# Shaping a nanobody against a DUF4404 family protein

The starting design is a 116-residue nanobody (VHH) set against a helical surface of a DUF4404 family protein from Fuerstiella marisgermanici. Every structure described here, and every gain, loss or tie, is computed rather than measured.

Target: MPREELRNTLASLHETLSGTDDVDPETRELLKSVTSDIERILADEESATEVGDSLTERIEDSMRAFKVSHPIIGGLLQRLSDGLANMGI

Starting design: QVQLVESGGGLVRTGGSLRLSCAASGSLSGLSVFKWYRQAPGLQREWIATIYSAGDTDYASSVEGRFTGSRENEETVYLYLNNLEPEDTAVYYCEVFDVLRNESYWGQGTQVTVSS

This is the structural model for those sequences.
């Protein structure tokens, strides 16, 4: 189920970030906004259409920030992007 | 297993302030989204605020600028009610959505009464 996969990936991202201390404040704030938008989608179906384009851009920006320094986080962001695409976002 | 308890309601004069609390009695799974609602007698329950896991908050237009949500931790949030008006009189309810469990829990509500 796409929503269940999205939920599980978000939970993995949250747990991984809790154990990561070397993320700069700007990138951490970007990931907080991604987290909030995913939560908005999971908590309210109608919100999904209002966040799609901006969310995709923020996920891509986050992946660029983590590509080398935190490959596990980058992989989780890719899974979020895939999950959103499977939901038509 | 998770029980959600609202507190902090009471009687206050117009223009007054209150702080409501919402606390889960058990552990949540790590990501939680709290929502505040209110219900005046004879009316439908009205959404008023959503507090996301990072602490950012969305508000209904009817309360924006007067009410402020905040998060203490994964299990506890507050709602600060400022510049209260008689129309704010209602039972205020808290819901928490536990993201990992895909489950919501509701409190029993706390009464707020605003006198003129």
């Amino acid at each position: 189920m796409p929503r269940e996969e999205l939920r599980n990936t978000l939970a993995s991202l949250h747990e991984t970030l809790s154990g990561t201390d070397d993320v700069d404040p700007e990138t951490r704030e970007l990931l907080k906004s991604v987290t909030s938008d995913i939560e908005r989608i999971l908590a309210d179906e109608e919100s999904a259409t209002e966040v799609g384009d901006s969310l995709t851009e923020r996920i891509e920006d986050s992946m660029r920030a983590f590509k080398v320094s935190h490959p596990i986080i980058g992989g989780l962001l890719q899974r979020l992007s895939d999950g959103l695409a499977n939901m038509g976002i | 297993q998770v029980q959600l308890v609202e507190s902090g309601g009471g009687l206050v004069r117009t223009g007054g302030s209150l702080r409501l609390s919402c606390a889960a009695s058990g552990s949540l799974s790590g990501l939680s989204v709290f929502k505040w609602y209110r219900q005046a007698p004879g009316l439908q329950r009205e959404w008023i605020a959503t507090i996301y896991s990072a602490g950012d908050t969305d508000y209904a237009s009817s309360v924006e600028g007067r009410f402020t949500g905040s998060r203490e931790n994964e299990e506890t949030v507050y709602l600060y009610l400022n510049n209260l008006e008689p129309e704010d009189t209602a039972v205020y309810y808290c819901e928490v959505f536990d993201v990992l469990r895909n489950e919501s829990y509701w409190g029993q509500g706390t009464q707020v009464t605003v006198s003129s």

Residues are numbered sequentially along each chain, not by an antibody scheme. The binder's CDR2 lies along the target helix bearing K32, S36, E39 and R40, while CDR1 and CDR3 bridge that helix and the stretch from target R7 to H14. Each new design is compared with the working design, the best so far.

## CDR2 and CDR3 on the helices

The first design changes A to S at position 54 in CDR2, where alanine rests against target K32. Predicted affinity is flat, and the mutation is not kept. Serine trades that contact for a hydrogen bond to target S36, apparently an even exchange.

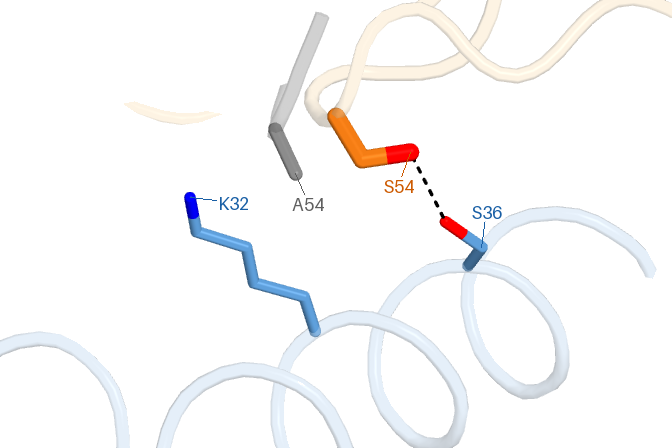
A to S at position 54 near target K32 and S36, with the old side chain gray, the new one orange and target residues blue. Here and below, any dashes link polar atoms that lie close in one sampled model; the text goes by what most predictions agree on, which may be fewer bonds.

In CDR3, N102 lies against target R7 and hydrogen-bonds to it. With N to G at position 102, predicted binding is weaker than for the working design. Glycine only grazes R7, probably because it has no side chain to offer.

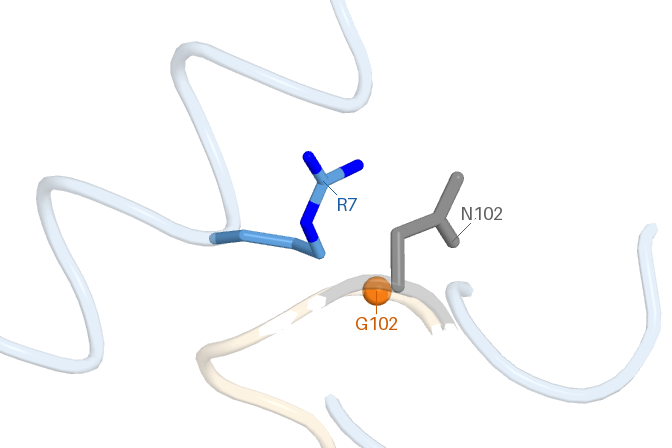
N to G at position 102, with target R7.

Y52 in CDR2 covers target S36, E39 and R40 and hydrogen-bonds to R40. The predicted effect of Y to N at position 52 is that binding gets much weaker. No reliable bound arrangement emerges, suggesting that a small amide cannot replace the broad ring.

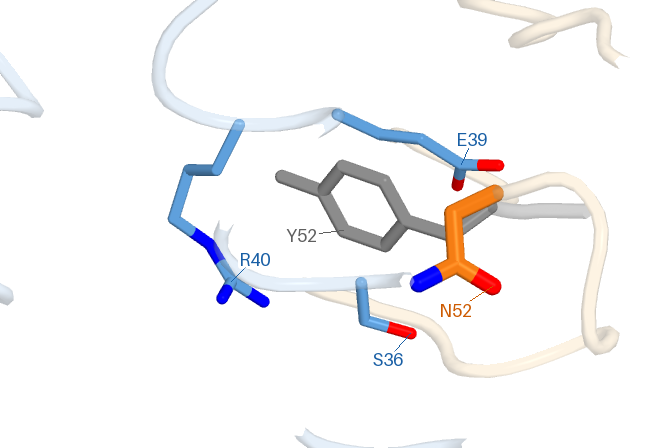
Y to N at position 52, overlaid on the earlier pose, with target S36, E39 and R40.

F97 in CDR3 meets a nonpolar patch, target L42 and A43. Upon F to M at position 97, the complex is predicted to form about as readily, so phenylalanine stays. Methionine touches only A43, and binder Y52 loses its hydrogen bond, yet this flexible, greasy side chain seems adequate.

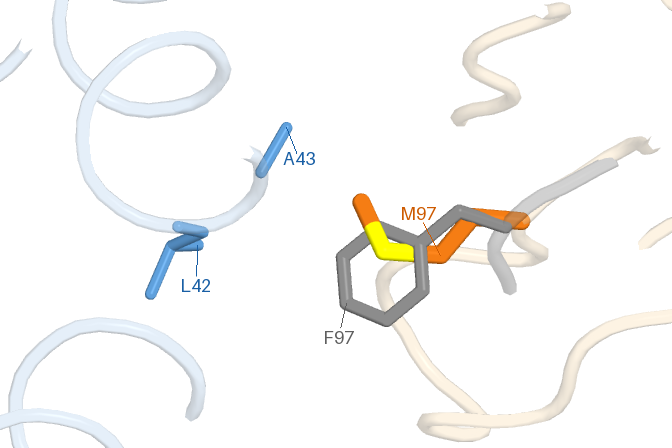
F to M at position 97, with target L42 and A43.

At the same patch, F to W at position 97 makes for a better predicted binder, which becomes the working design. Tryptophan reaches from target L42 to R7, and the backbone of binder L100 gains a hydrogen bond to R7. The larger ring plausibly fills more space between the helices, although binder Y52 again loses its hydrogen bond.

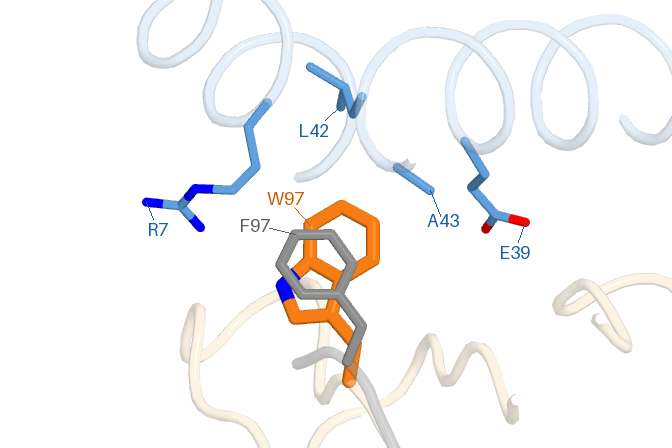
F to W at position 97, with target R7, E39, L42 and A43.

The next design combines S to F at position 29 in CDR1 with three CDR3 mutations: W to F at 97, D to L at 98 and R to T at 101. W97 touches target R7 and L42, R101 only brushes R7, and the other two have no lasting contact. Predicted affinity slips. F97 returns to target L42 and A43, binder K35 gains a hydrogen bond to the A43 backbone, and the other mutated sites remain peripheral. Losing tryptophan is a plausible cause, but this design cannot isolate it.

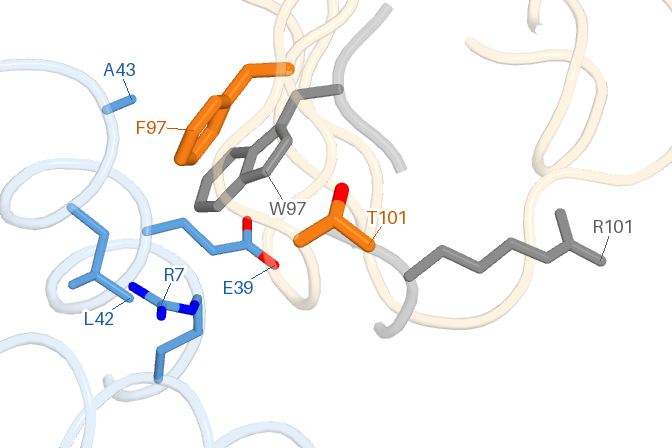
W to F at position 97 and R to T at position 101, with target R7, E39, L42 and A43.

## CDR1 and CDR2 near target H14

L31 in CDR1 leans on target L10 and H14. For L to P at position 31, predicted affinity is up, and the mutation is carried forward. Proline sits against target A11 and H14, framework E74 gains a hydrogen bond to H14, and binder L100 contacts target N8 while losing its backbone bond to R7. Proline's rigid ring may hold the loop in a shape that suits the helix.

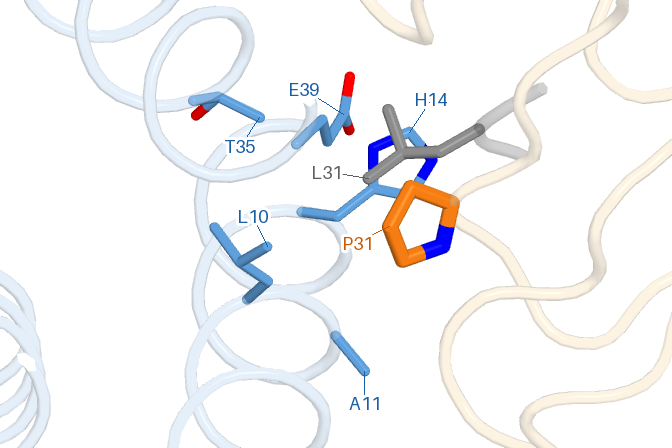
L to P at position 31, with target L10, A11, H14, T35 and E39.

Binder A54 still touches target K32 in this new background. With A to S at position 54, predicted binding is about the same, so alanine remains. Serine keeps K32 and hydrogen-bonds to target S36, but binder D56 loses a salt bridge to target R40, perhaps cancelling the gain.

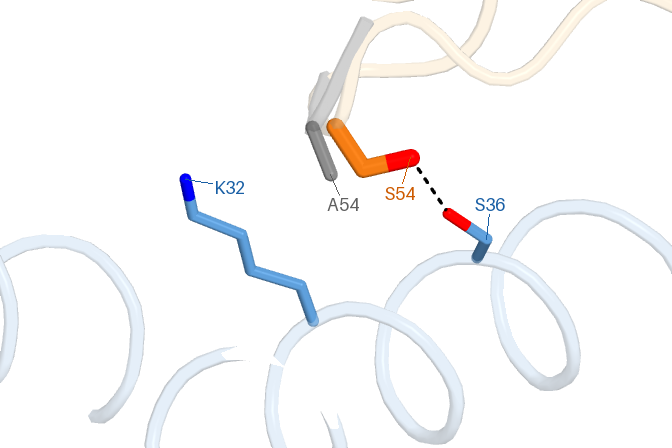
A to S at position 54, with target K32 and S36.

S53 in CDR2 hydrogen-bonds to target E39 through both backbone and side chain. The likely effect of S to E at position 53 is that predicted binding gets weaker. Glutamate bonds to target H14 and keeps the backbone link, but brings its negative charge close to E39, while binder D56 approaches target D37. Repulsion probably outweighs the new contacts.

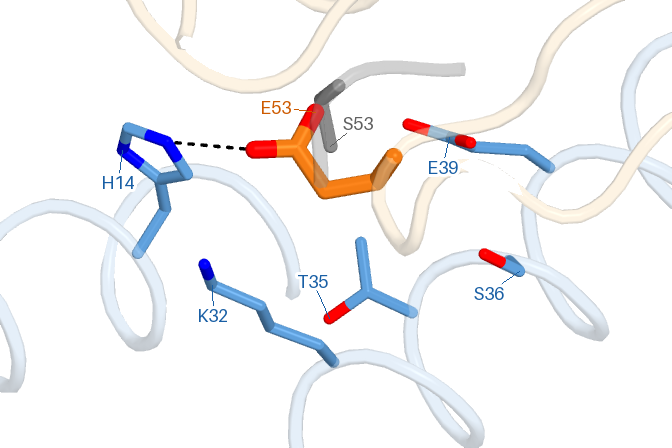
S to E at position 53, with target H14, K32, T35, S36 and E39.

Another design joins G to D at position 30, P to L at 31, S to W at 53 and N to M at 102. Beforehand, G30 skims target A11 and H14, P31 rests on them, S53 bonds to E39, and N102 touches R7. The complex is predicted to form far less readily. The nanobody has no dependable placement, and no single mutation can be blamed.

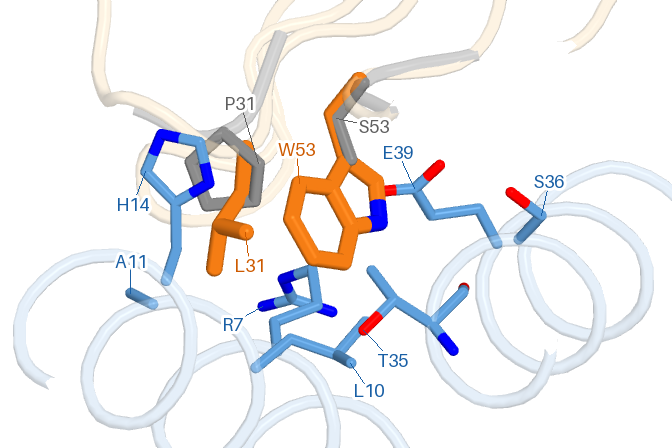
S to W at position 53 and P to L at position 31, overlaid on the earlier pose, with target residues including H14 and E39.

## The aromatic positions

In the working design, W97 lies against target L42. On its own, W to F at position 97 makes for a worse predicted binder. Phenylalanine touches target L42 and A43, while binder D56 loses its salt bridge to R40. The local contacts explain little, but tryptophan is now preferred in two backgrounds.

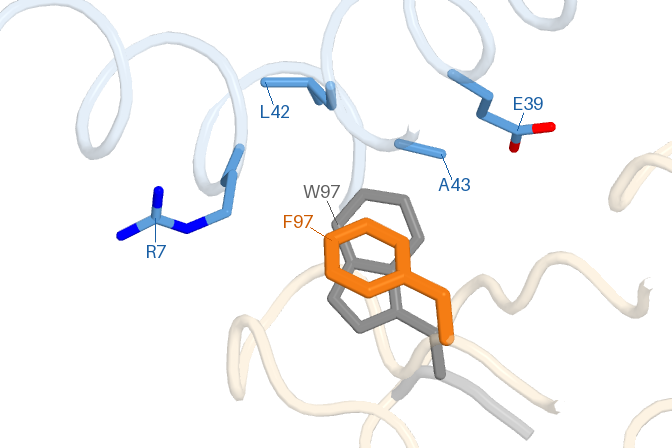
W to F at position 97, with target R7, E39, L42 and A43.

Binder Y52 still spans target S36, E39 and R40. With Y to T at position 52, predicted affinity falls steeply. Threonine hydrogen-bonds to S36 and touches R40 but misses E39. The nanobody shifts, losing the links from binder P31 to target A11, D56 to R40 and E74 to H14. As with asparagine, a small polar group seems unable to seat the loop.

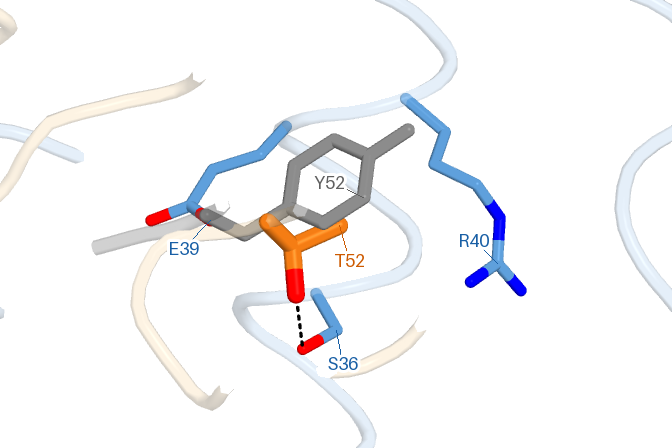
Y to T at position 52, with target S36, E39 and R40.

## Between target H14 and E39

Binder P31 sits against target A11 and H14. For P to E at position 31, predicted affinity is sharply down. No trustworthy pose is found. Leucine and proline are both nonpolar, so charge may be poorly tolerated here.

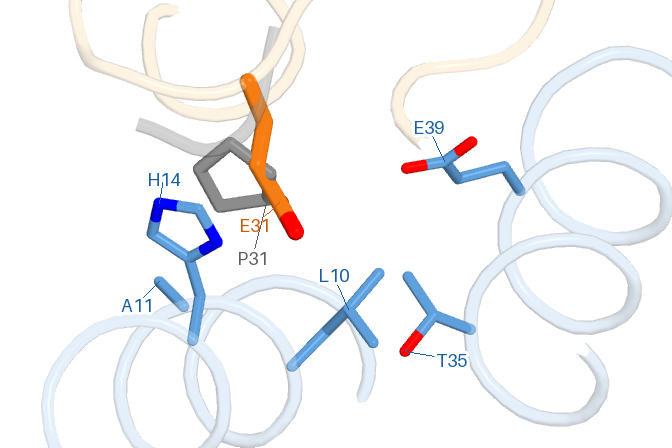
P to E at position 31, with target L10, A11, H14, T35 and E39.

Binder S53 retains its hydrogen bonds to target E39. With S to R at position 53, predicted binding is far weaker. Although opposite charges should attract, the complex has no convincing arrangement, perhaps because arginine is too long for the space.

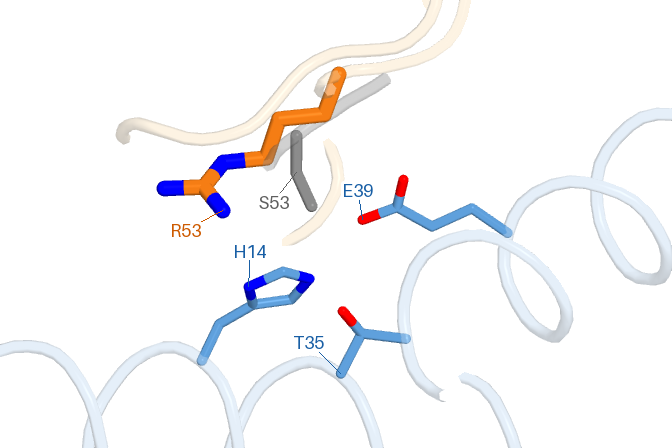
S to R at position 53, with target H14, T35 and E39.

Replacing the same serine, S to Y at position 53 is predicted to make binding much weaker. Tyrosine bonds to target H14 and touches K32 and T35, but binder P31 loses target A11, Y52 loses E39 and L100 loses N8. Binder D56 also nears the like-charged target D37. The bulky ring appears to win contacts by displacing its neighbors.

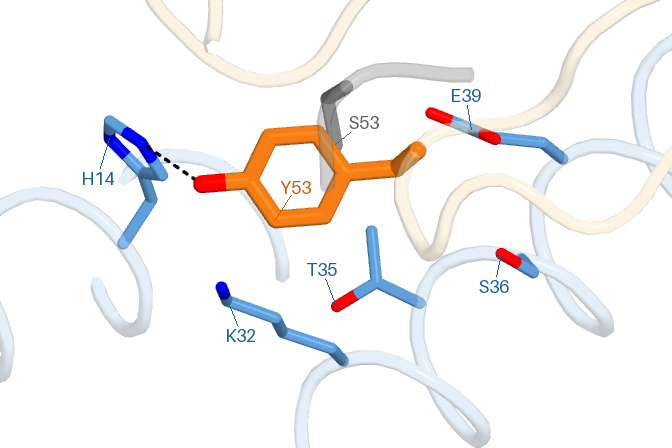
S to Y at position 53, with target H14, K32, T35, S36 and E39.

The next design combines S to N at position 53, A to S at 54, D to I at 56 and D to L at 98. S53 bonds to target E39, A54 touches K32, D56 bonds to S36 and pairs with R40, and D98 has no stable partner. The complex is predicted to form more readily, and all four mutations join the working design.

N53 hydrogen-bonds to target H14 and keeps the backbone bond to E39, plausibly without glutamate's charge or tyrosine's bulk. S54 bonds to target S36, I56 lies against K32 and S36, and L98 stays out of steady contact. Serine at 54 was neutral alone and the others are untested singly, so the credit belongs to the set.

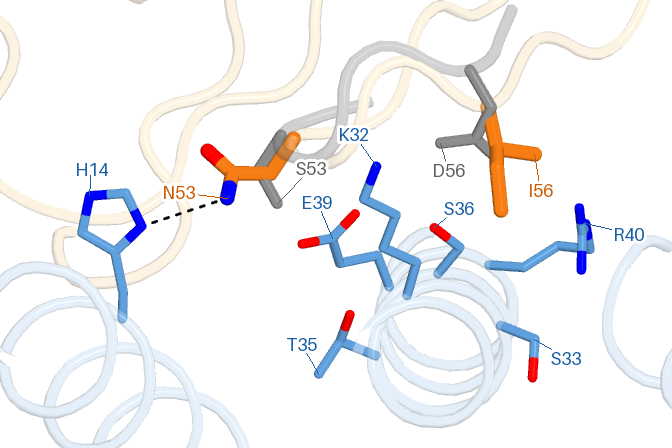
D to I at position 56 and S to N at position 53, with target residues including H14, K32, S36, E39 and R40.

V33 in CDR1 presses against target E39. V to G at position 33 makes for a far worse predicted binder and is discarded. No credible pose remains; glycine may leave a cavity or loosen the loop.

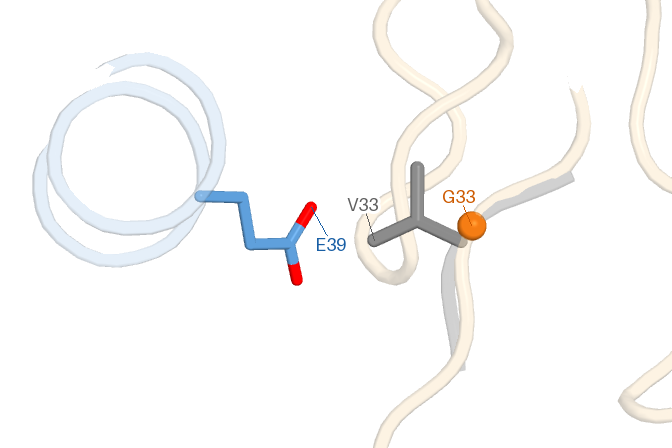
V to G at position 33, with target E39.

## The assembled interface

The best design carries P31, N53, S54, I56, W97 and L98. Its interface is modelled with confidence, and its predicted binding is far better than the starting design's.

Final design: QVQLVESGGGLVRTGGSLRLSCAASGSLSGPSVFKWYRQAPGLQREWIATIYNSGITDYASSVEGRFTGSRENEETVYLYLNNLEPEDTAVYYCEVWLVLRNESYWGQGTQVTVSS

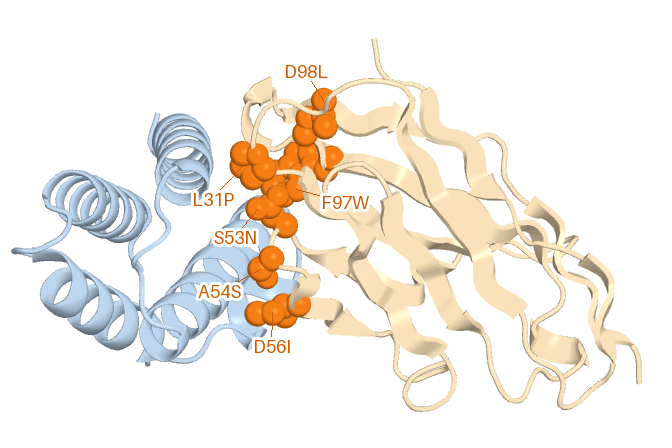
The final complex, with the target pale blue, the binder pale orange and side chains that differ from the start as orange spheres.

## What this target wants

The predictions favor a core of tyrosine at binder position 52, across target S36, E39 and R40, and tryptophan at 97, against E39, L42 and A43. In CDR1 they favor proline at 31, facing target L10, A11 and H14, and valine at 33 against E39.

Position 53 appears to suit a small, neutral hydrogen-bonding residue, serine or asparagine. Asparagine is favored in company with serine at 54, isoleucine at 56 and leucine at 98. At the edges, the best model has binder D58 paired with target R40, E74 bonded to H14, and N102 against R7.

The predictions argue against small polar residues at 52, glycine at 33 or 102, glutamate at 31, and charge or bulk at 53. A new hydrogen bond appears to be worth little when it comes at the cost of the surrounding fit.